The target is a YtkA-like domain-containing protein from Gracilibacillus.

Target sequence: MKRNWIWLMAVLLMACSPNQVEESSAELYHTEIPLKAKFDLPSEVLPEQEMDMGFLLTQNGKPVENLTNVKLRIWQDQHEDKAVEVIVPYAQDGWYRTNMTLEEDGIYYMQLVANTETSSIMPTKRFIAGELTSEELEQLEKSSKTEPEEHHHGEHH

Starting minibinder: GRRIEVSVKVRQVKLENNETAFEVDVEIVVRDEDNGGKILSISPWRLTVPSGKAAEVEDKQNRIRIRGTAYEDGSARVEVEVEPLQ

Computed backbone of the complex, before any changes:
Amino acid sequence: MKRNWIWLMAVLLMACSPNQVEESSAELYHTEIPLKAKFDLPSEVLPEQEMDMGFLLTQNGKPVENLTNVKLRIWQDQHEDKAVEVIVPYAQDGWYRTNMTLEEDGIYYMQLVANTETSSIMPTKRFIAGELTSEELEQLEKSSKTEPEEHHHGEHH
Amino acid sequence: GRRIEVSVKVRQVKLENNETAFEVDVEIVVRDEDNGGKILSISPWRLTVPSGKAAEVEDKQNRIRIRGTAYEDGSARVEVEVEPLQ
Repeated sequence: MKRNWIWLMAVLLMACSPNQVEESSAELYHTEIPLKAKFDLPSEVLPEQEMDMGFLLTQNGKPVENLTNVKLRIWQDQHEDKAVEVIVPYAQDGWYRTNMTLEEDGIYYMQLVANTETSSIMPTKRFIAGELTSEELEQLEKSSKTEPEEHHHGEHH
Repeated sequence: GRRIEVSVKVRQVKLENNETAFEVDVEIVVRDEDNGGKILSISPWRLTVPSGKAAEVEDKQNRIRIRGTAYEDGSARVEVEVEPLQ
């Protein structure tokens, strides 16, 4: 049960107040049904072994069936220009499944691209294949720690 | 108990069809407060959502919902909601 006080909501506003007061909000409510993607990935990924991947697509509480243009892009960290793209075929009950074999240890990203008539989603997830070097582990830990602390500007004056 | 730390970065981008979209990096770190703040998990995500659309992703640990809207004056509003599942 998740009734603890651990819920987080962040709203990022990038400036100006909108001028619209009489906008048709009813249309916005009707177009705000999200396409949802659930990732079913192996707990361990090793190079030169088949990696089975599943993606459950739902919208309005219902499975999204028979899409033919669901794509998966996979690339190694810092090498997105060499990404591999594959079509992820529909299996059943909103599930899209495929498999792939990676050749090298490292930090990887995968991006699922799915479009329905009313919605689009392009989530990207980081994952690790095999063993990382000590440098890669350190870089991973440093990048996760440093980003929330950049609000301090006292030194500029 | 557990402490959940969320960091969010947003970048406005153009898709190949010139449609405005938001590239949102979400990193979720779960720490064990009963054990010196030891990291229990790190869940990095990047979601790209076209302006005016919403997207939701989920794995075994978290549900993330994003909505972004770009306005004609060049401003934007991006909402990010993170719900832990375990």

All structures and outcomes here are computed predictions, not measurements.

The first variant, R67H in the binder's fifth strand, leaves predicted binding about the same. R67 forms a salt bridge with target E32, while the shorter, mostly neutral histidine finds no lasting partner. That bridge seems dispensable, and the starting design remains the template, the best design so far.

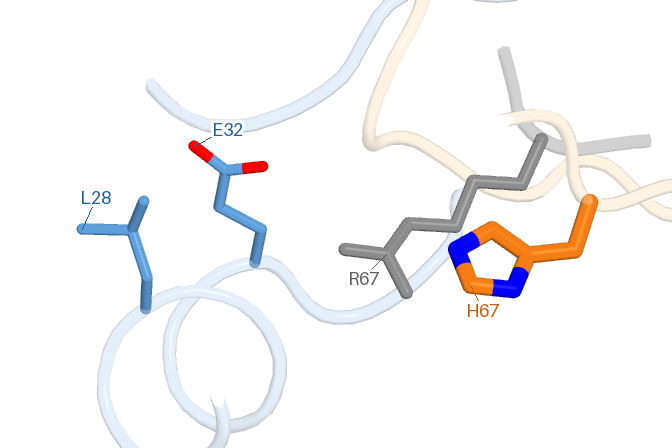
R67H near target L28 and E32, with the old side chain gray, the new one orange and target residues blue. Each close-up shows one of several predicted models, with close polar atoms joined by dashes; the text counts only contacts that most of the models share.

Pairing D59I in a loop with E79L in strand 6 reduces predicted binding. In the template, D59 forms a salt bridge with target K125, and E79 rests against target V11. The variant cannot be placed reliably on the target, so the contacts cannot say which swap hurts.

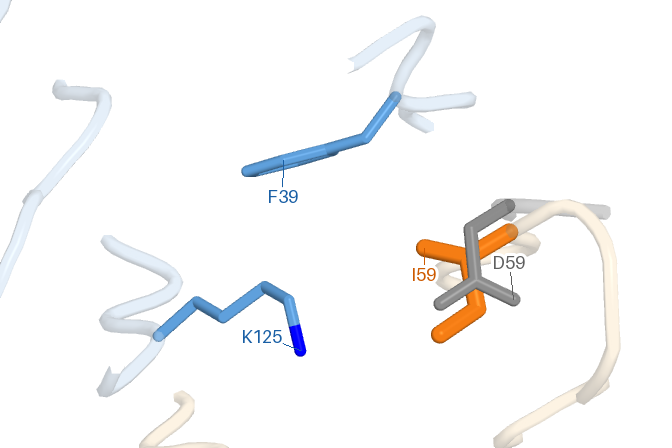
D59I beside target F39 and K125.

D59E ranks level with the template and is not kept. The longer glutamate preserves the salt bridge to target K125 and also lies against that lysine, suggesting that either acid can serve here.

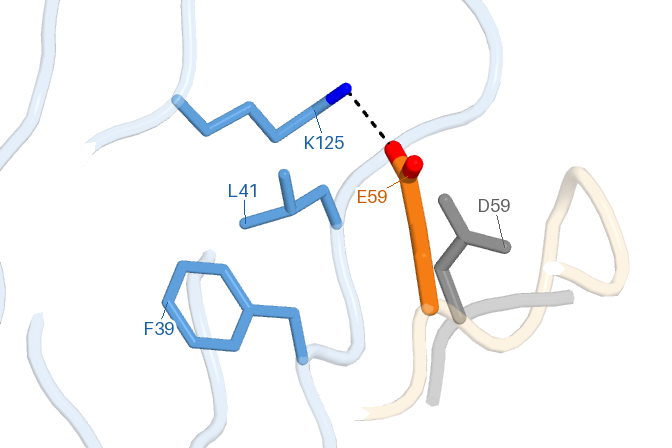
D59E with target F39, L41 and K125.

Together, E83M and P84I in strand 6 make no real difference to predicted binding. M83 meets target W7, where E83 had no stable contact. Isoleucine supplies the backbone NH that proline lacks, and a glancing contact with target I6 becomes a backbone hydrogen bond. Elsewhere, binder L47 leaves target P123, possibly offsetting these additions.

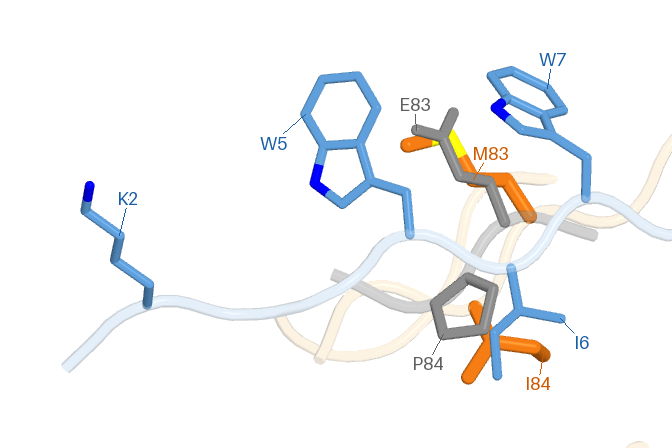
E83M and P84I among target K2, W5, I6 and W7.

P44A, in strand 3, brings a large predicted gain. Both residues sit against target R126, but alanine also forms a backbone hydrogen bond with it. Proline cannot donate such a bond, so removing it probably lets the binder and target strands pair more fully. Although the pose shifts and binder E56 loses a backbone bond to target L35, this variant becomes the template.

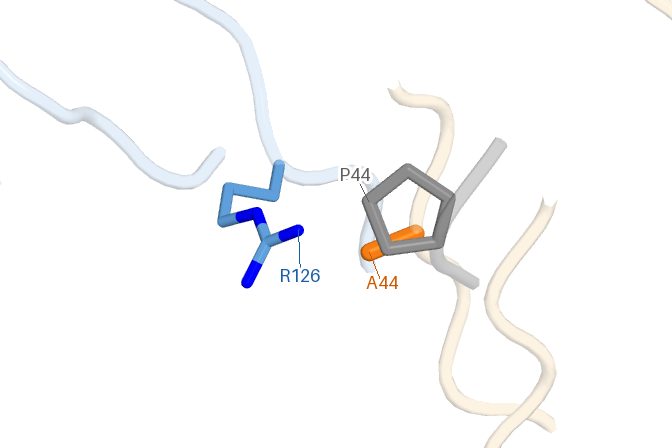
P44A next to target R126.

With E27R in strand 2, predicted binding is essentially unchanged. A salt bridge to target R126 gives way to two positive charges close together. The new arginine also hydrogen-bonds to the backbone of target L140 and E141, which may compensate.

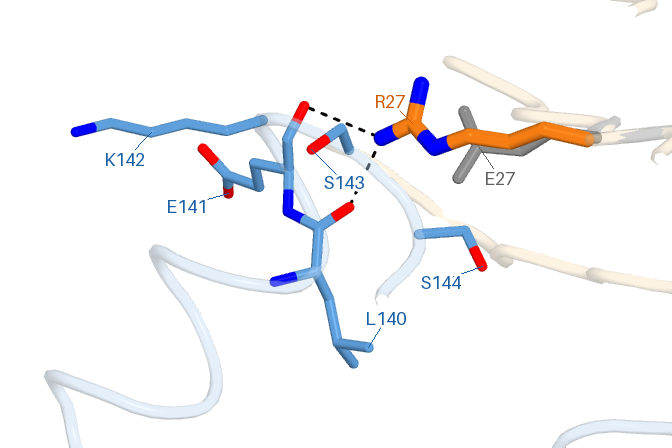
E27R near target L140 through S144, with the old binder overlaid on the new pose.

Combining E27R with the loop swap E16D again yields no predicted gain or loss, so neither is kept. Position 16 has no consistent target contact with either acid. R27 remains near target R126, but now hydrogen-bonds to S143 and leans on S143 and S144, apparently another even trade.

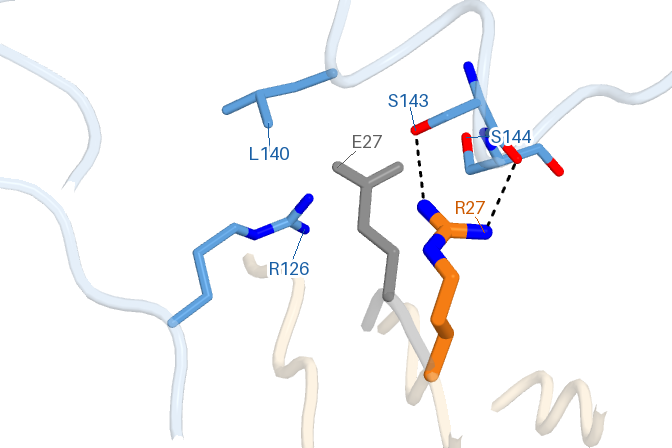
E27R with target R126, L140, S143 and S144.

S43E in strand 3 and A55Q in strand 4 together improve predicted binding. Unlike the serine, E43 engages the target, forming a salt bridge with K125. Where A55 only grazed target P34, the longer Q55 hydrogen-bonds to the backbone of target S120 and rests on I121. Binder E83 also picks up target W5. Either swap could be responsible, and both enter the template.

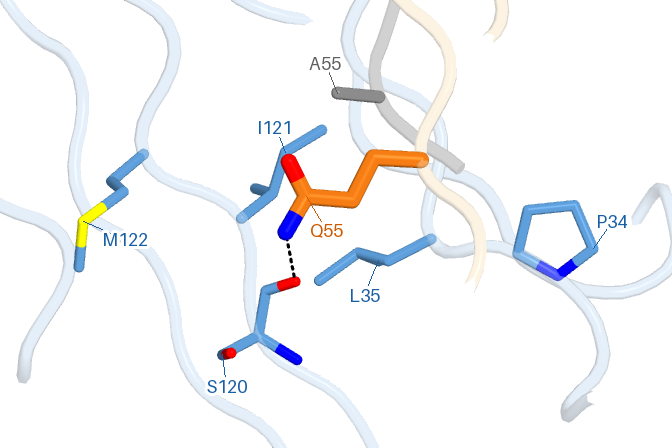
A55Q near target P34, L35, S120, I121 and M122, with the old binder overlaid on the new pose.

A variant carrying E56D in strand 4 and A76E in strand 6 ranks lower. In the current template, E56 makes backbone bonds with target L35 and A37 and a salt bridge with K36. The shorter aspartate loses the bridge and the L35 bond. Position 76 gives up its backbone bond to target M14, and binder Q55 loses its bond to S120, so the blame may be shared.

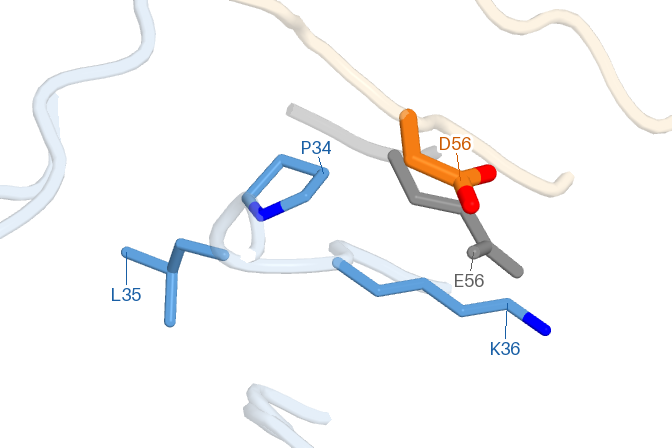
E56D alongside target P34, L35 and K36.

E56N with V82A in strand 6 produces a large predicted loss. N56 still touches target K36 and bonds to A37, but lacks the salt bridge and the L35 bond. A82 loses valine's light contact with target I6, W7 and L8, and binder V6, E81 and E83 also lose packing in that region. This wider loosening may explain the size of the drop.

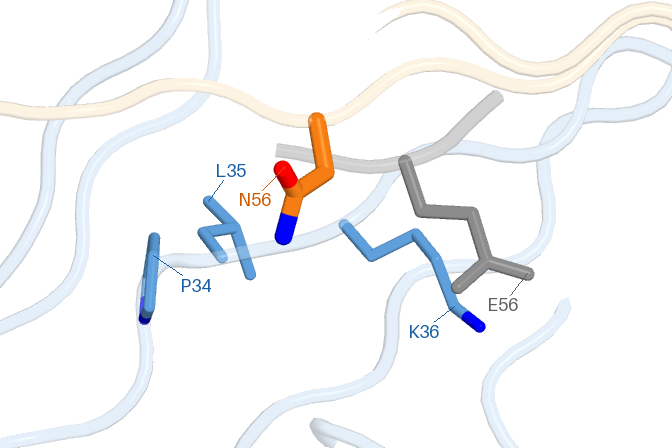
E56N alongside target P34, L35 and K36.

Predicted binding improves with I66V in strand 5 plus E83M, and both join the template. Position 66 has no stable target contact before or after, and M83 drops the contacts E83 made with target W5 and W7. The pose shifts, but the contacts do not explain the gain.

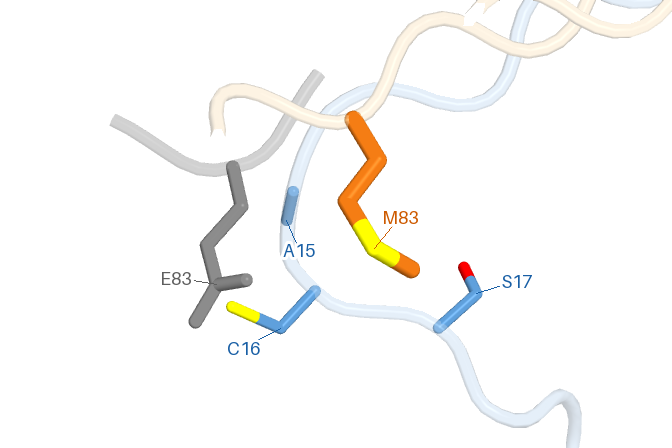
E83M near target A15, C16 and S17, with the old binder overlaid on the new pose.

A44F and R46N, both in strand 3, leave the ranking about where it was. Their backbone bonds to target R126 and T124 persist, and the phenylalanine ring adds contact with target Y109, while binder Q55 loses its bond to S120. Backbone pairing seems to matter more here than side-chain identity.

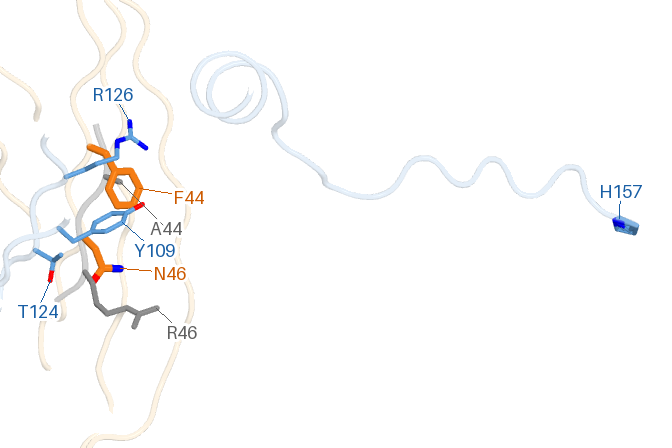
A44F and R46N with target Y109, T124, R126 and H157.

A54M in strand 4 is expected neither to help nor to hurt. Methionine settles against target P34, which alanine only brushed, but binder E58 loses its salt bridge to target K36. The effects may cancel, and the template stands.

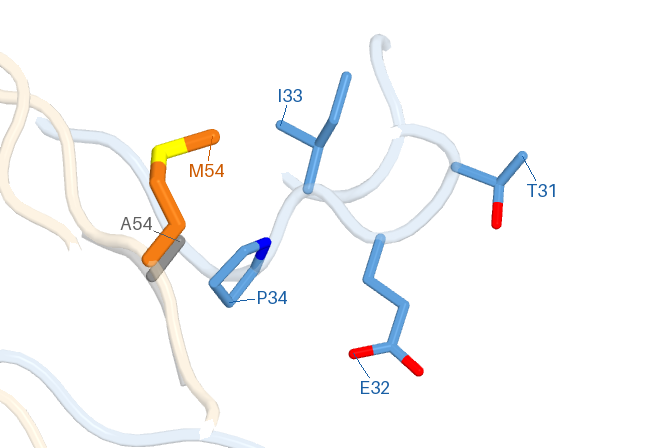
A54M beside target T31 through P34.

D59E, this time with S75L in strand 6, reduces predicted binding. E59 keeps the bridge to target K125 and adds packing against F39 and L41, while L75 newly reaches target M14. However, binder E43 loses its own K125 bridge and Q55 its bond to S120. Since D59E alone was neutral earlier, the cause may be S75L or a poorer fit of E59 now that E43 shares the lysine.

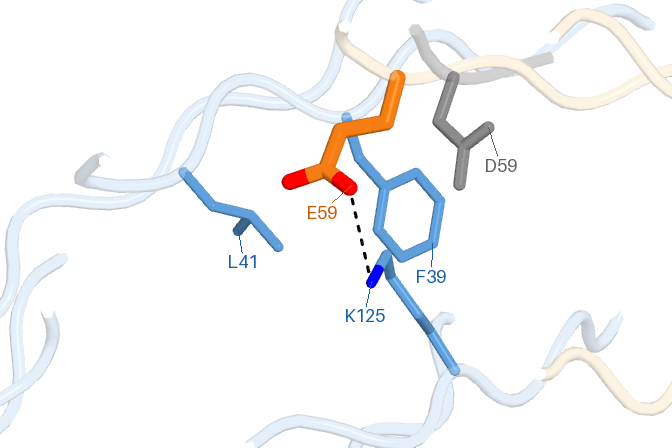
D59E among target F39, L41 and K125.

W45H in strand 3 ranks far lower. Tryptophan's broad ring spans target F39, P123 and K125, whereas the smaller, more polar histidine reaches only K125. Binder L47 also leaves P123, and E58 loses its bridge to target K36. This single swap suggests that W45 is a hydrophobic anchor that helps hold nearby contacts in place.

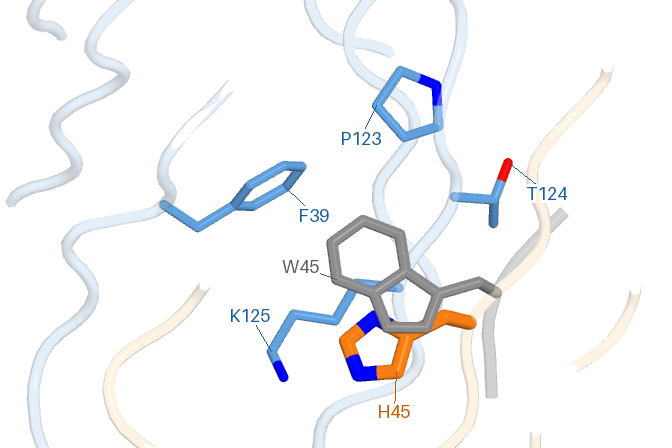
W45H with target F39, P123, T124 and K125.

T48V in strand 3 together with E56Q leaves predicted binding about unchanged. Valine, similar in shape to threonine, still sits on target M122. Q56 lacks the K36 salt bridge and the L35 backbone bond, just as D56 and N56 did, so neither contact appears essential. Side-chain length may matter more than charge here, or the accompanying swaps may account for the differences.

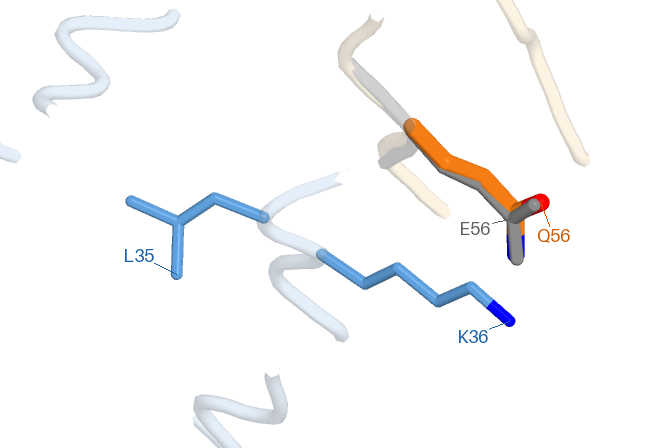
E56Q beside target L35 and K36.

The best design carries S43E, P44A, A55Q, I66V and E83M. It ranks far above the start, and its interface is predicted with confidence.

Final sequence: GRRIEVSVKVRQVKLENNETAFEVDVEIVVRDEDNGGKILSIEAWRLTVPSGKAQEVEDKQNRIRVRGTAYEDGSARVEVEVMPLQ

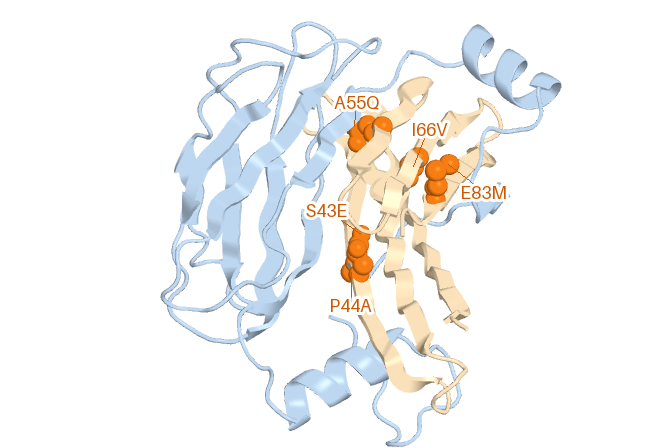
The final complex, with the target pale blue, the binder pale orange and side chains that differ from the start as orange spheres.

Against this target, the predictions favor strand pairing: binder positions 44 and 46 with the backbone of target R126 and T124, and positions 56 and 58 with target L35, A37 and F39. Position 44 accepts alanine or phenylalanine, but proline is best avoided. A large aromatic residue at 45 covers target F39 and P123, supported by binder L47 and V57 on P123 and by threonine or valine at 48 on M122.

Around this core, the favored design places acids at 43 and 59 toward target K125, and glutamine at 55 toward S120 and I121, although the swaps at 43 and 55 were only tested together. Glutamate or glutamine suits position 56. The predictions disfavor histidine at 45 and, less certainly because other swaps came along, a shorter residue at 56 or a hydrophobic one at 59. Extra hydrophobic contact at 44 or 54 brings no predicted benefit.